# Edits to a nanobody against a DUF952 protein

The target is a DUF952 domain-containing protein from Cyanophyceae.

Target sequence: MLFHIVESTNWAAAKERGMYEPDSLAAEGFIHLSKEQQVSGTVERFYKGRSDLVILEIDPKLLQASLCYDQVPGHGVFPHLYGPLNLEAVVRVWTIDSFFDSLNQHK

Starting nanobody, numbered sequentially and not by an antibody scheme: QVQLVESGGGLVQAGGSLRLSCTASGRTDGILVTAWFRQAPGKERDRVSAIYVAVGSPWYHDSVKGRFTISRDNAKNTVYLQMNSLKPEDTAVYYCAAIVKSEISGTRPEYYWGQGTQVTVSS

All structures and effects on binding described here are computed, and none has been checked by experiment.

## CDR1 and the end of CDR3

The first design makes the edit Leu32→Ser in the binder's CDR1, where leucine rests against the target's Cys68 and Tyr82. It ranks worse than the starting nanobody, which remains the reference, the best design so far. No reliable binding position emerges, perhaps because a small polar serine cannot cover these largely nonpolar side chains.

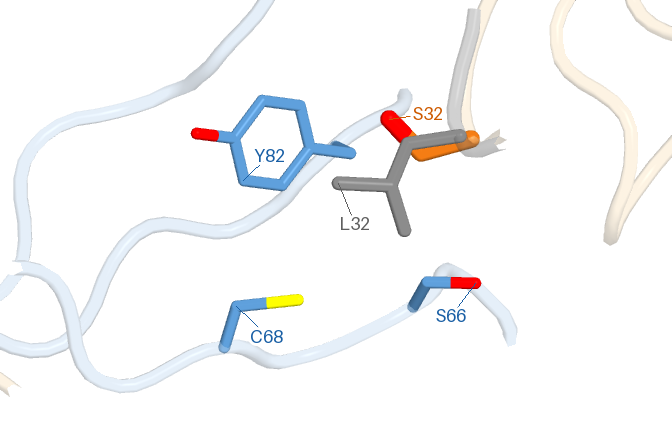
Leu32→Ser overlaid on the reference pose, with the old side chain gray, the new one orange, and target Ser66, Cys68 and Tyr82 blue. Here and below, any dashes link polar atoms that lie close in one sampled model; a bond that most other predictions lack is treated as absent in the text.

In CDR3, Tyr111→Lys replaces a ring that only grazes target Glu28. The design scores above the reference and takes its place. Lysine finds no lasting partner, but binder Arg108 gains a hydrogen bond to the backbone of target Gln71, while binder Ser57 loosens from target Pro84. A positive charge near Glu28 may help at a distance, though no salt bridge appears.

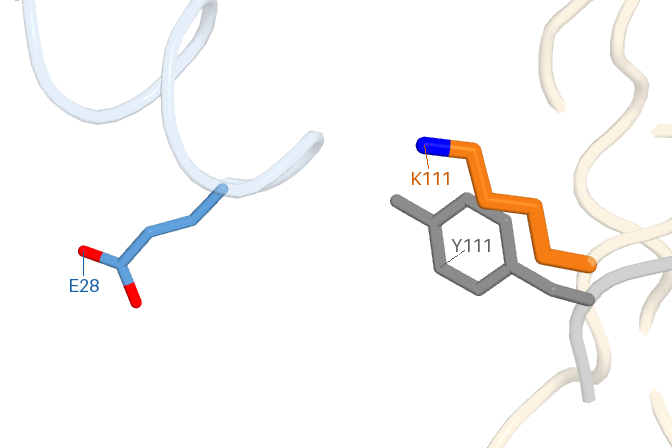
Tyr111→Lys, shown with target Glu28.

With Lys111 carried forward, Leu32→Phe puts an aromatic ring where leucine meets target Cys68 and Tyr82. By the model, this design is far less likely to bind. Its placement is uncertain, which suggests that hydrophobicity is not enough here and that shape matters too.

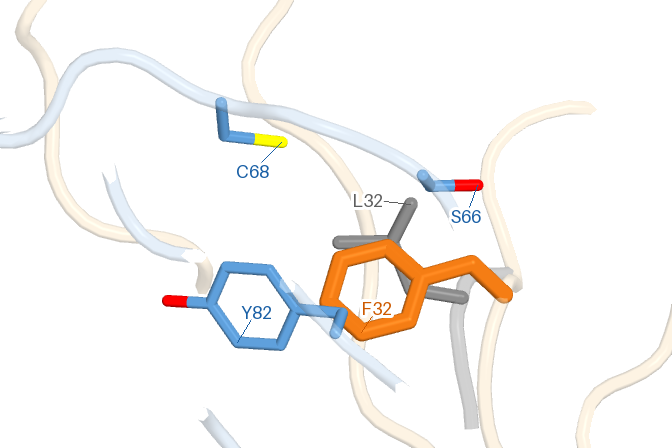
Leu32→Phe overlaid on the reference pose, beside target Ser66, Cys68 and Tyr82.

## CDR2 beside target Leu25 and Pro84

The next design pairs Leu32→Tyr with Tyr52→Phe. The leucine touches target Cys68 and Tyr82, and the CDR2 tyrosine lies against target Leu25, Gly83 and Pro84. The pair ranks far worse. With no dependable complex to inspect, the added bulk at 32 cannot be separated from the missing hydroxyl at 52.

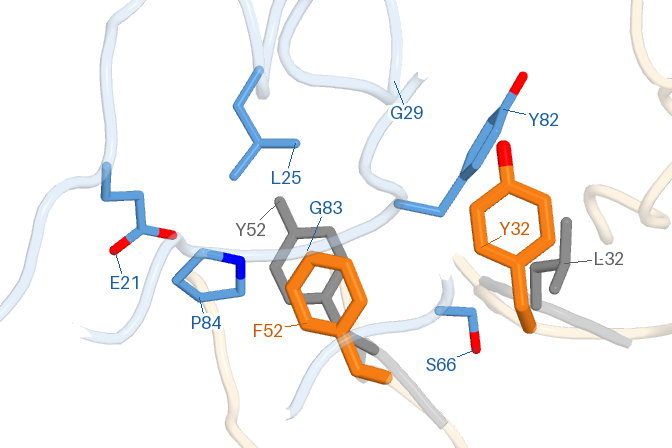
Leu32→Tyr and Tyr52→Phe overlaid on the reference pose, near target Leu25, Tyr82, Gly83 and Pro84.

Tyr52→His, on its own, offers target Leu25, Gly83 and Pro84 a smaller, more polar ring. It scores far below the reference, and the model cannot dock it with confidence. Histidine probably spans too little of the surface that tyrosine covers.

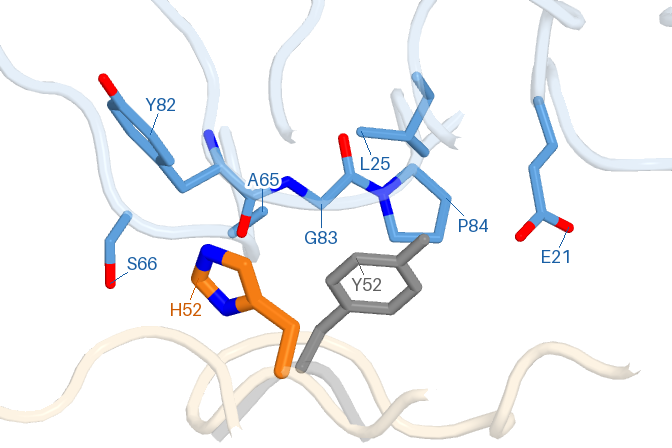
Tyr52→His overlaid on the reference pose, with target Leu25, Tyr82, Gly83 and Pro84.

Tyr52→Ser removes the ring from the same site while keeping a hydroxyl. The edit is predicted to weaken binding greatly, and again no clear pose results. A hydroxyl on so short a side chain seems no substitute for a broad packing surface.

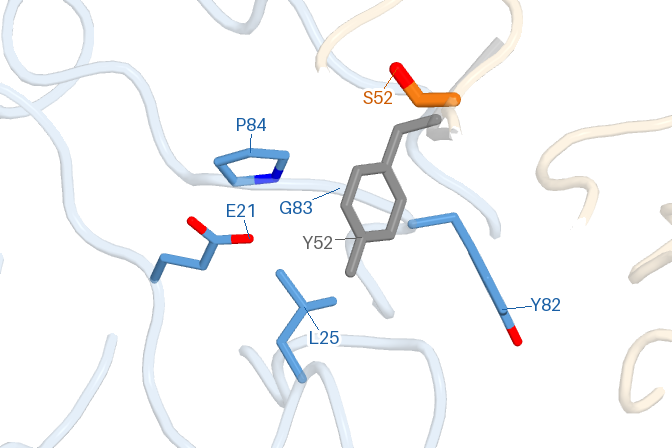
Tyr52→Ser overlaid on the reference pose, facing target Leu25, Gly83 and Pro84.

Farther along CDR2, Ser57→Tyr enlarges a residue that just brushes target Pro84. The design scores about level with the reference and is not kept. The new ring lies against target Glu21 and Pro84 and hydrogen-bonds to Glu21. Binder Tyr52 trades target Pro84 for Tyr82 and gains a hydrogen bond to the Leu25 backbone, while binder Ile99 and Pro109 lose Tyr82. The gains and losses plausibly cancel.

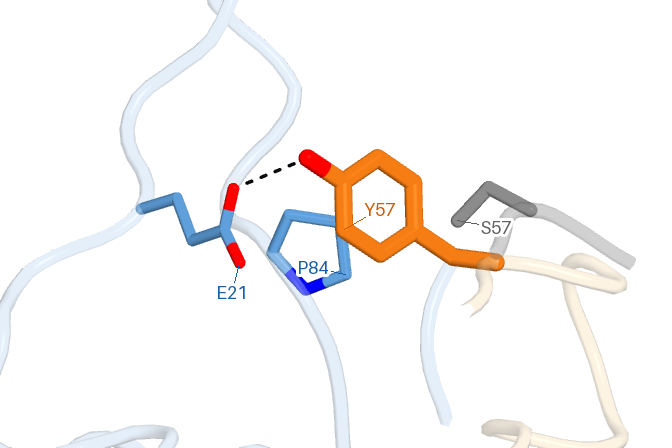
Ser57→Tyr beside target Glu21 and Pro84.

## Along the target's strands

In CDR3, Arg108→Asn shortens the residue that hydrogen-bonds to the backbone of target Gln71. The design is superior by the score and becomes the reference. Asn108 keeps that bond and also nestles against target Asp70 and Gln71, although binder Gly106 loses its backbone bond to Gln71. A compact amide may fit this strand more closely than a long arginine.

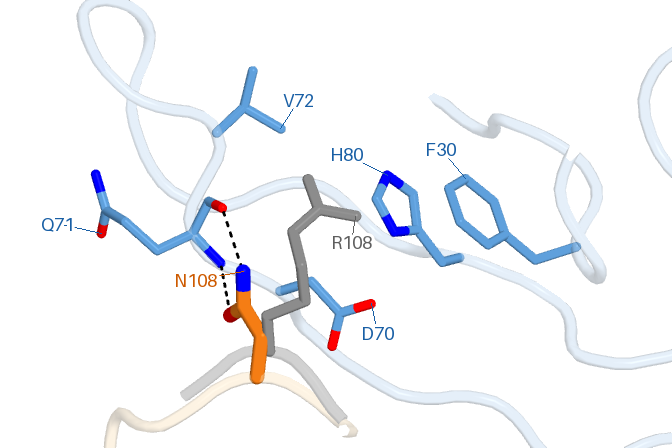
Arg108→Asn among target Phe30, Asp70, Gln71, Val72 and His80.

On this background of Lys111 and Asn108, Val33→Asp and Tyr52→Met change a valine touching target Tyr82 and the ring against target Leu25, Gly83 and Pro84. The combination ranks far worse and has no trustworthy pose. A charge at a nonpolar contact, the loss of the ring, or both could be responsible.

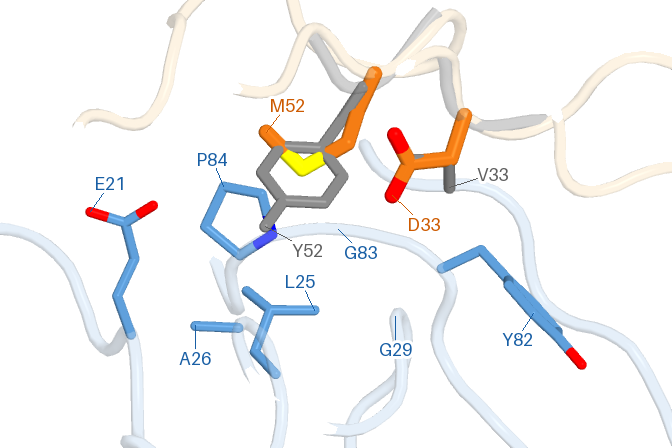
Val33→Asp and Tyr52→Met overlaid on the reference pose, near target Leu25, Tyr82, Gly83 and Pro84.

Ala54→Val adds branching where the CDR2 alanine meets target Ala65. This design is inferior by the score. Valine gives up Ala65 and only skims target Gln64 and Ser66, while binder Pro109 picks up target Cys68. The site probably has room for little more than a methyl group.

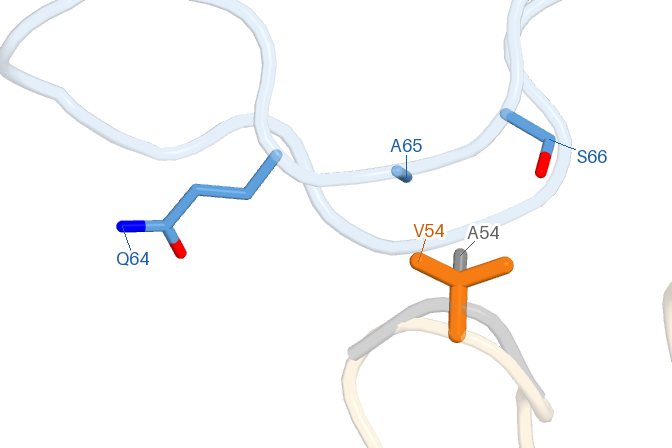
Ala54→Val next to target Gln64, Ala65 and Ser66.

Ile99→Asp and Pro109→Val alter two CDR3 residues that lean on target Tyr82, with the proline also touching Asp70. Together they are predicted to weaken binding sharply. Both positions keep their partners, and Val109 adds target Cys68. Binder Arg47 and Tyr52 leave target Ala26 and Pro84 and hydrogen-bond to the backbones of Glu28 and Gly29, respectively, while binder Asn108 loses Asp70. The cost may lie in partly burying a carboxylate or in losing proline's rigidity.

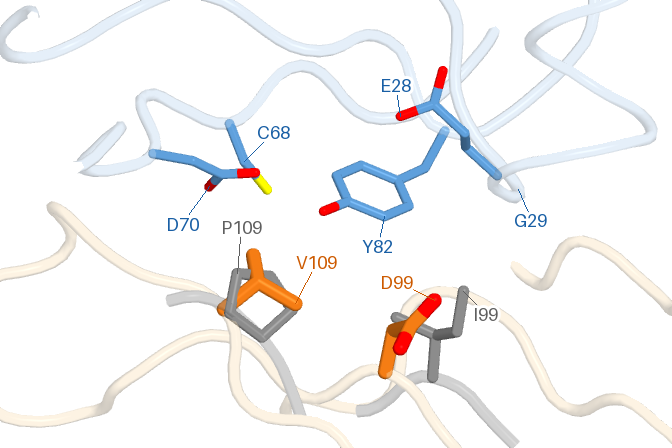
Ile99→Asp and Pro109→Val with target Glu28, Gly29, Cys68, Asp70 and Tyr82.

Leu32→Tyr now appears alone, at the contact with target Cys68 and Tyr82. It scores far below the reference and yields no convincing complex. Like phenylalanine, tyrosine may be too bulky, so this edit could account for the earlier result with Tyr52→Phe, whose own effect remains unknown.

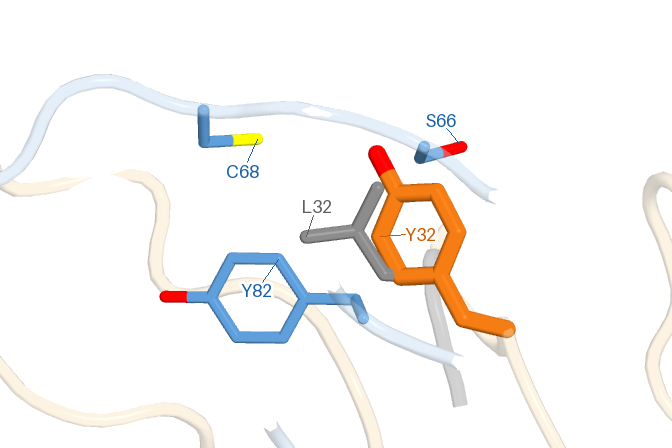
Leu32→Tyr with target Ser66, Cys68 and Tyr82.

Asn108→Phe replaces the amide that sits against target Asp70 and Gln71. The design is far inferior by the score. The ring contacts target Phe30, Asp70 and His80 but abandons Gln71, whose backbone bonds to binder Gly106 again. Aromatic packing apparently does not repay the loss of the hydrogen bond from position 108.

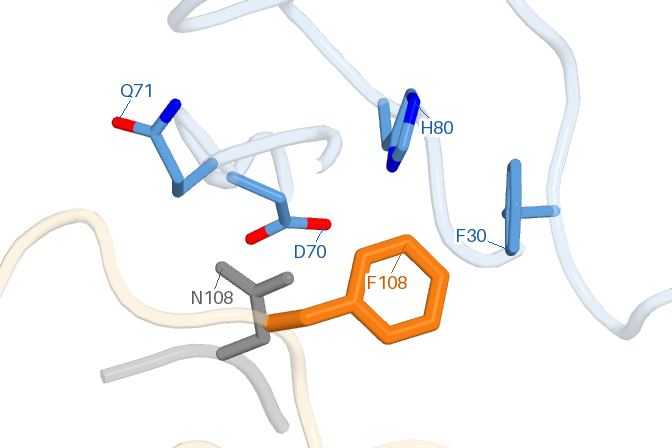
Asn108→Phe among target Phe30, Asp70, Gln71 and His80.

## The loops around target Tyr82 and the nearby helix

Leu32→Phe and Tyr52→Ile together add a ring at the contact with target Cys68 and Tyr82 and remove one from target Leu25, Gly83 and Pro84. The model finds this design far less likely to bind and cannot settle on its position. Phe32 alone is already strongly unfavorable, so little can be inferred about Ile52.

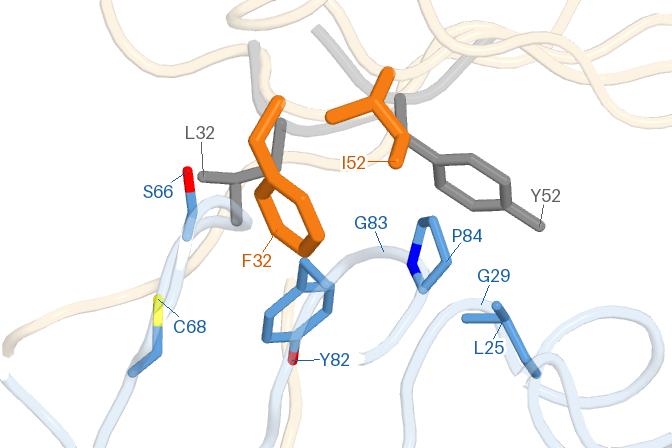
Leu32→Phe and Tyr52→Ile overlaid on the reference pose, near target Leu25, Cys68, Tyr82 and Pro84.

Lys111→Ile removes the charge from a binder residue with no stable target contact. The ranking is essentially unchanged, and lysine stays. Isoleucine also finds no partner, though binder Arg47 now touches target Ala27 and hydrogen-bonds to its backbone. The earlier gain at 111 may therefore owe more to removing tyrosine than to adding charge.

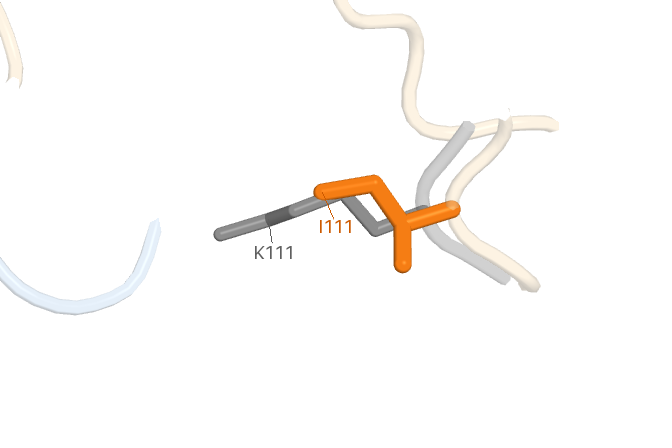
Lys111→Ile, with no target residue near enough to draw.

Leu32→Thr sets a short, branched, polar side chain where leucine covers target Cys68 and Tyr82. It ranks far worse, with no reliable pose. Since small polar residues and large rings both fare poorly, the site seems to favor leucine's combination of moderate size and nonpolar character.

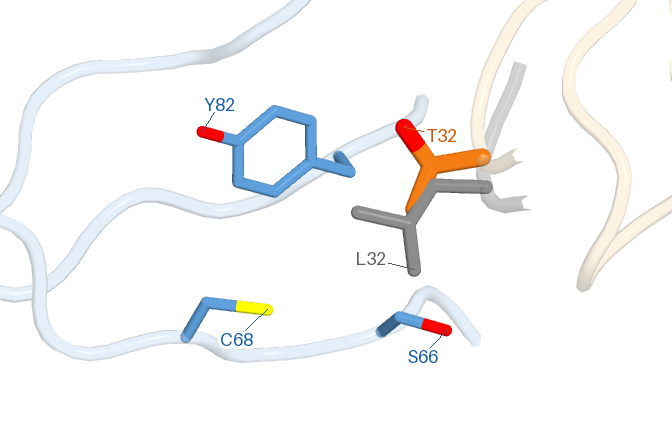
Leu32→Thr with target Ser66, Cys68 and Tyr82.

Ile99→Met and Asn108→Tyr change the isoleucine on target Tyr82 and the asparagine on target Asp70 and Gln71. The design scores far below the reference. Met99 retains Tyr82, while Tyr108 leaves Gln71 and lies against target Phe30, Asp70 and His80. Binder Gly106 regains its bond to Gln71, and binder Ser57 returns to Pro84. The resemblance to Phe108 points to the ring, although methionine may contribute.

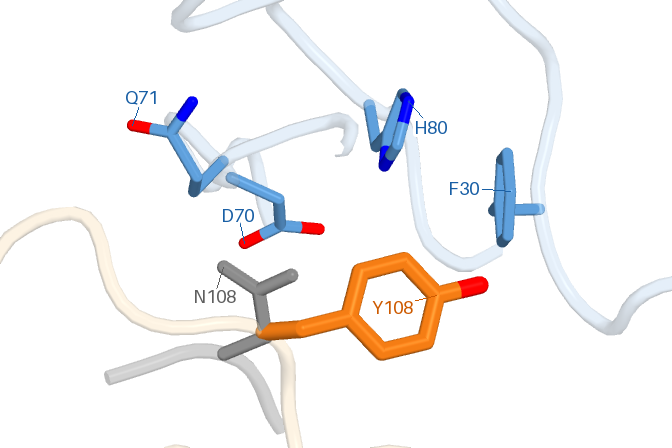
Asn108→Tyr among target Phe30, Asp70, Gln71 and His80.

Tyr52→Trp enlarges the ring against target Leu25, Gly83 and Pro84, and the accompanying Gly56→Asn changes a CDR2 residue with no steady partner. The design ranks better and becomes the reference. Trp52 covers target Leu25, Ala26, Gly29, Tyr82 and Gly83 and hydrogen-bonds to the Gly29 backbone. Binder Ser57 takes over Pro84, binder Arg47 moves from target Ala26 to Ala27, and binder Val33 loses Tyr82. The broad indole is a plausible source of the gain, but Asn56, though it makes no lasting contact, could influence the loop's shape.

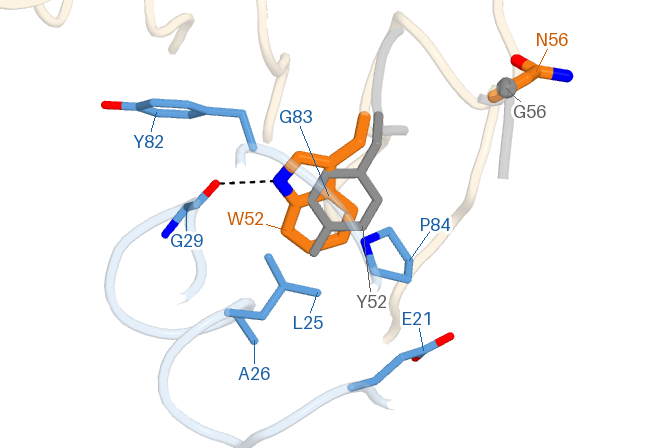
Tyr52→Trp and Gly56→Asn with target Leu25, Ala26, Gly29, Tyr82, Gly83 and Pro84.

## The interface as a whole

The best design overall carries Tyr52→Trp, Gly56→Asn, Arg108→Asn and Tyr111→Lys. It ranks far better than the start, and its interface is predicted with confidence.

Final sequence: QVQLVESGGGLVQAGGSLRLSCTASGRTDGILVTAWFRQAPGKERDRVSAIWVAVNSPWYHDSVKGRFTISRDNAKNTVYLQMNSLKPEDTAVYYCAAIVKSEISGTNPEKYWGQGTQVTVSS

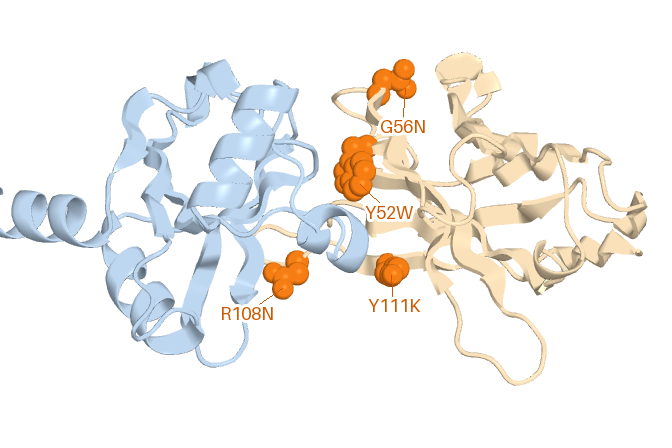
The final complex, with the target pale blue, the binder pale orange and the side chains that differ from the start as orange spheres.

The predictions favor a binder that surrounds target Tyr82 with fitted nonpolar side chains. Leucine at 32, which also covers target Cys68, outranks every replacement tried. Ile99 and Pro109 complete this patch, although they are edited only in pairs of changes. At 52, the preference is for a large aromatic able to donate a hydrogen bond, with tryptophan alongside Asn56 ranking best. At 108, it is for a compact asparagine bonded to the backbone of target Gln71, and at 54 for alanine over valine. Positions 57 and 111 allow more freedom, accepting serine or tyrosine and lysine or isoleucine, respectively.

The predictions disfavor rings or small polar residues at 32, smaller side chains at 52, rings at 108 and, less certainly, aspartate beside target Tyr82. Added contacts bring no assured benefit when they displace existing ones.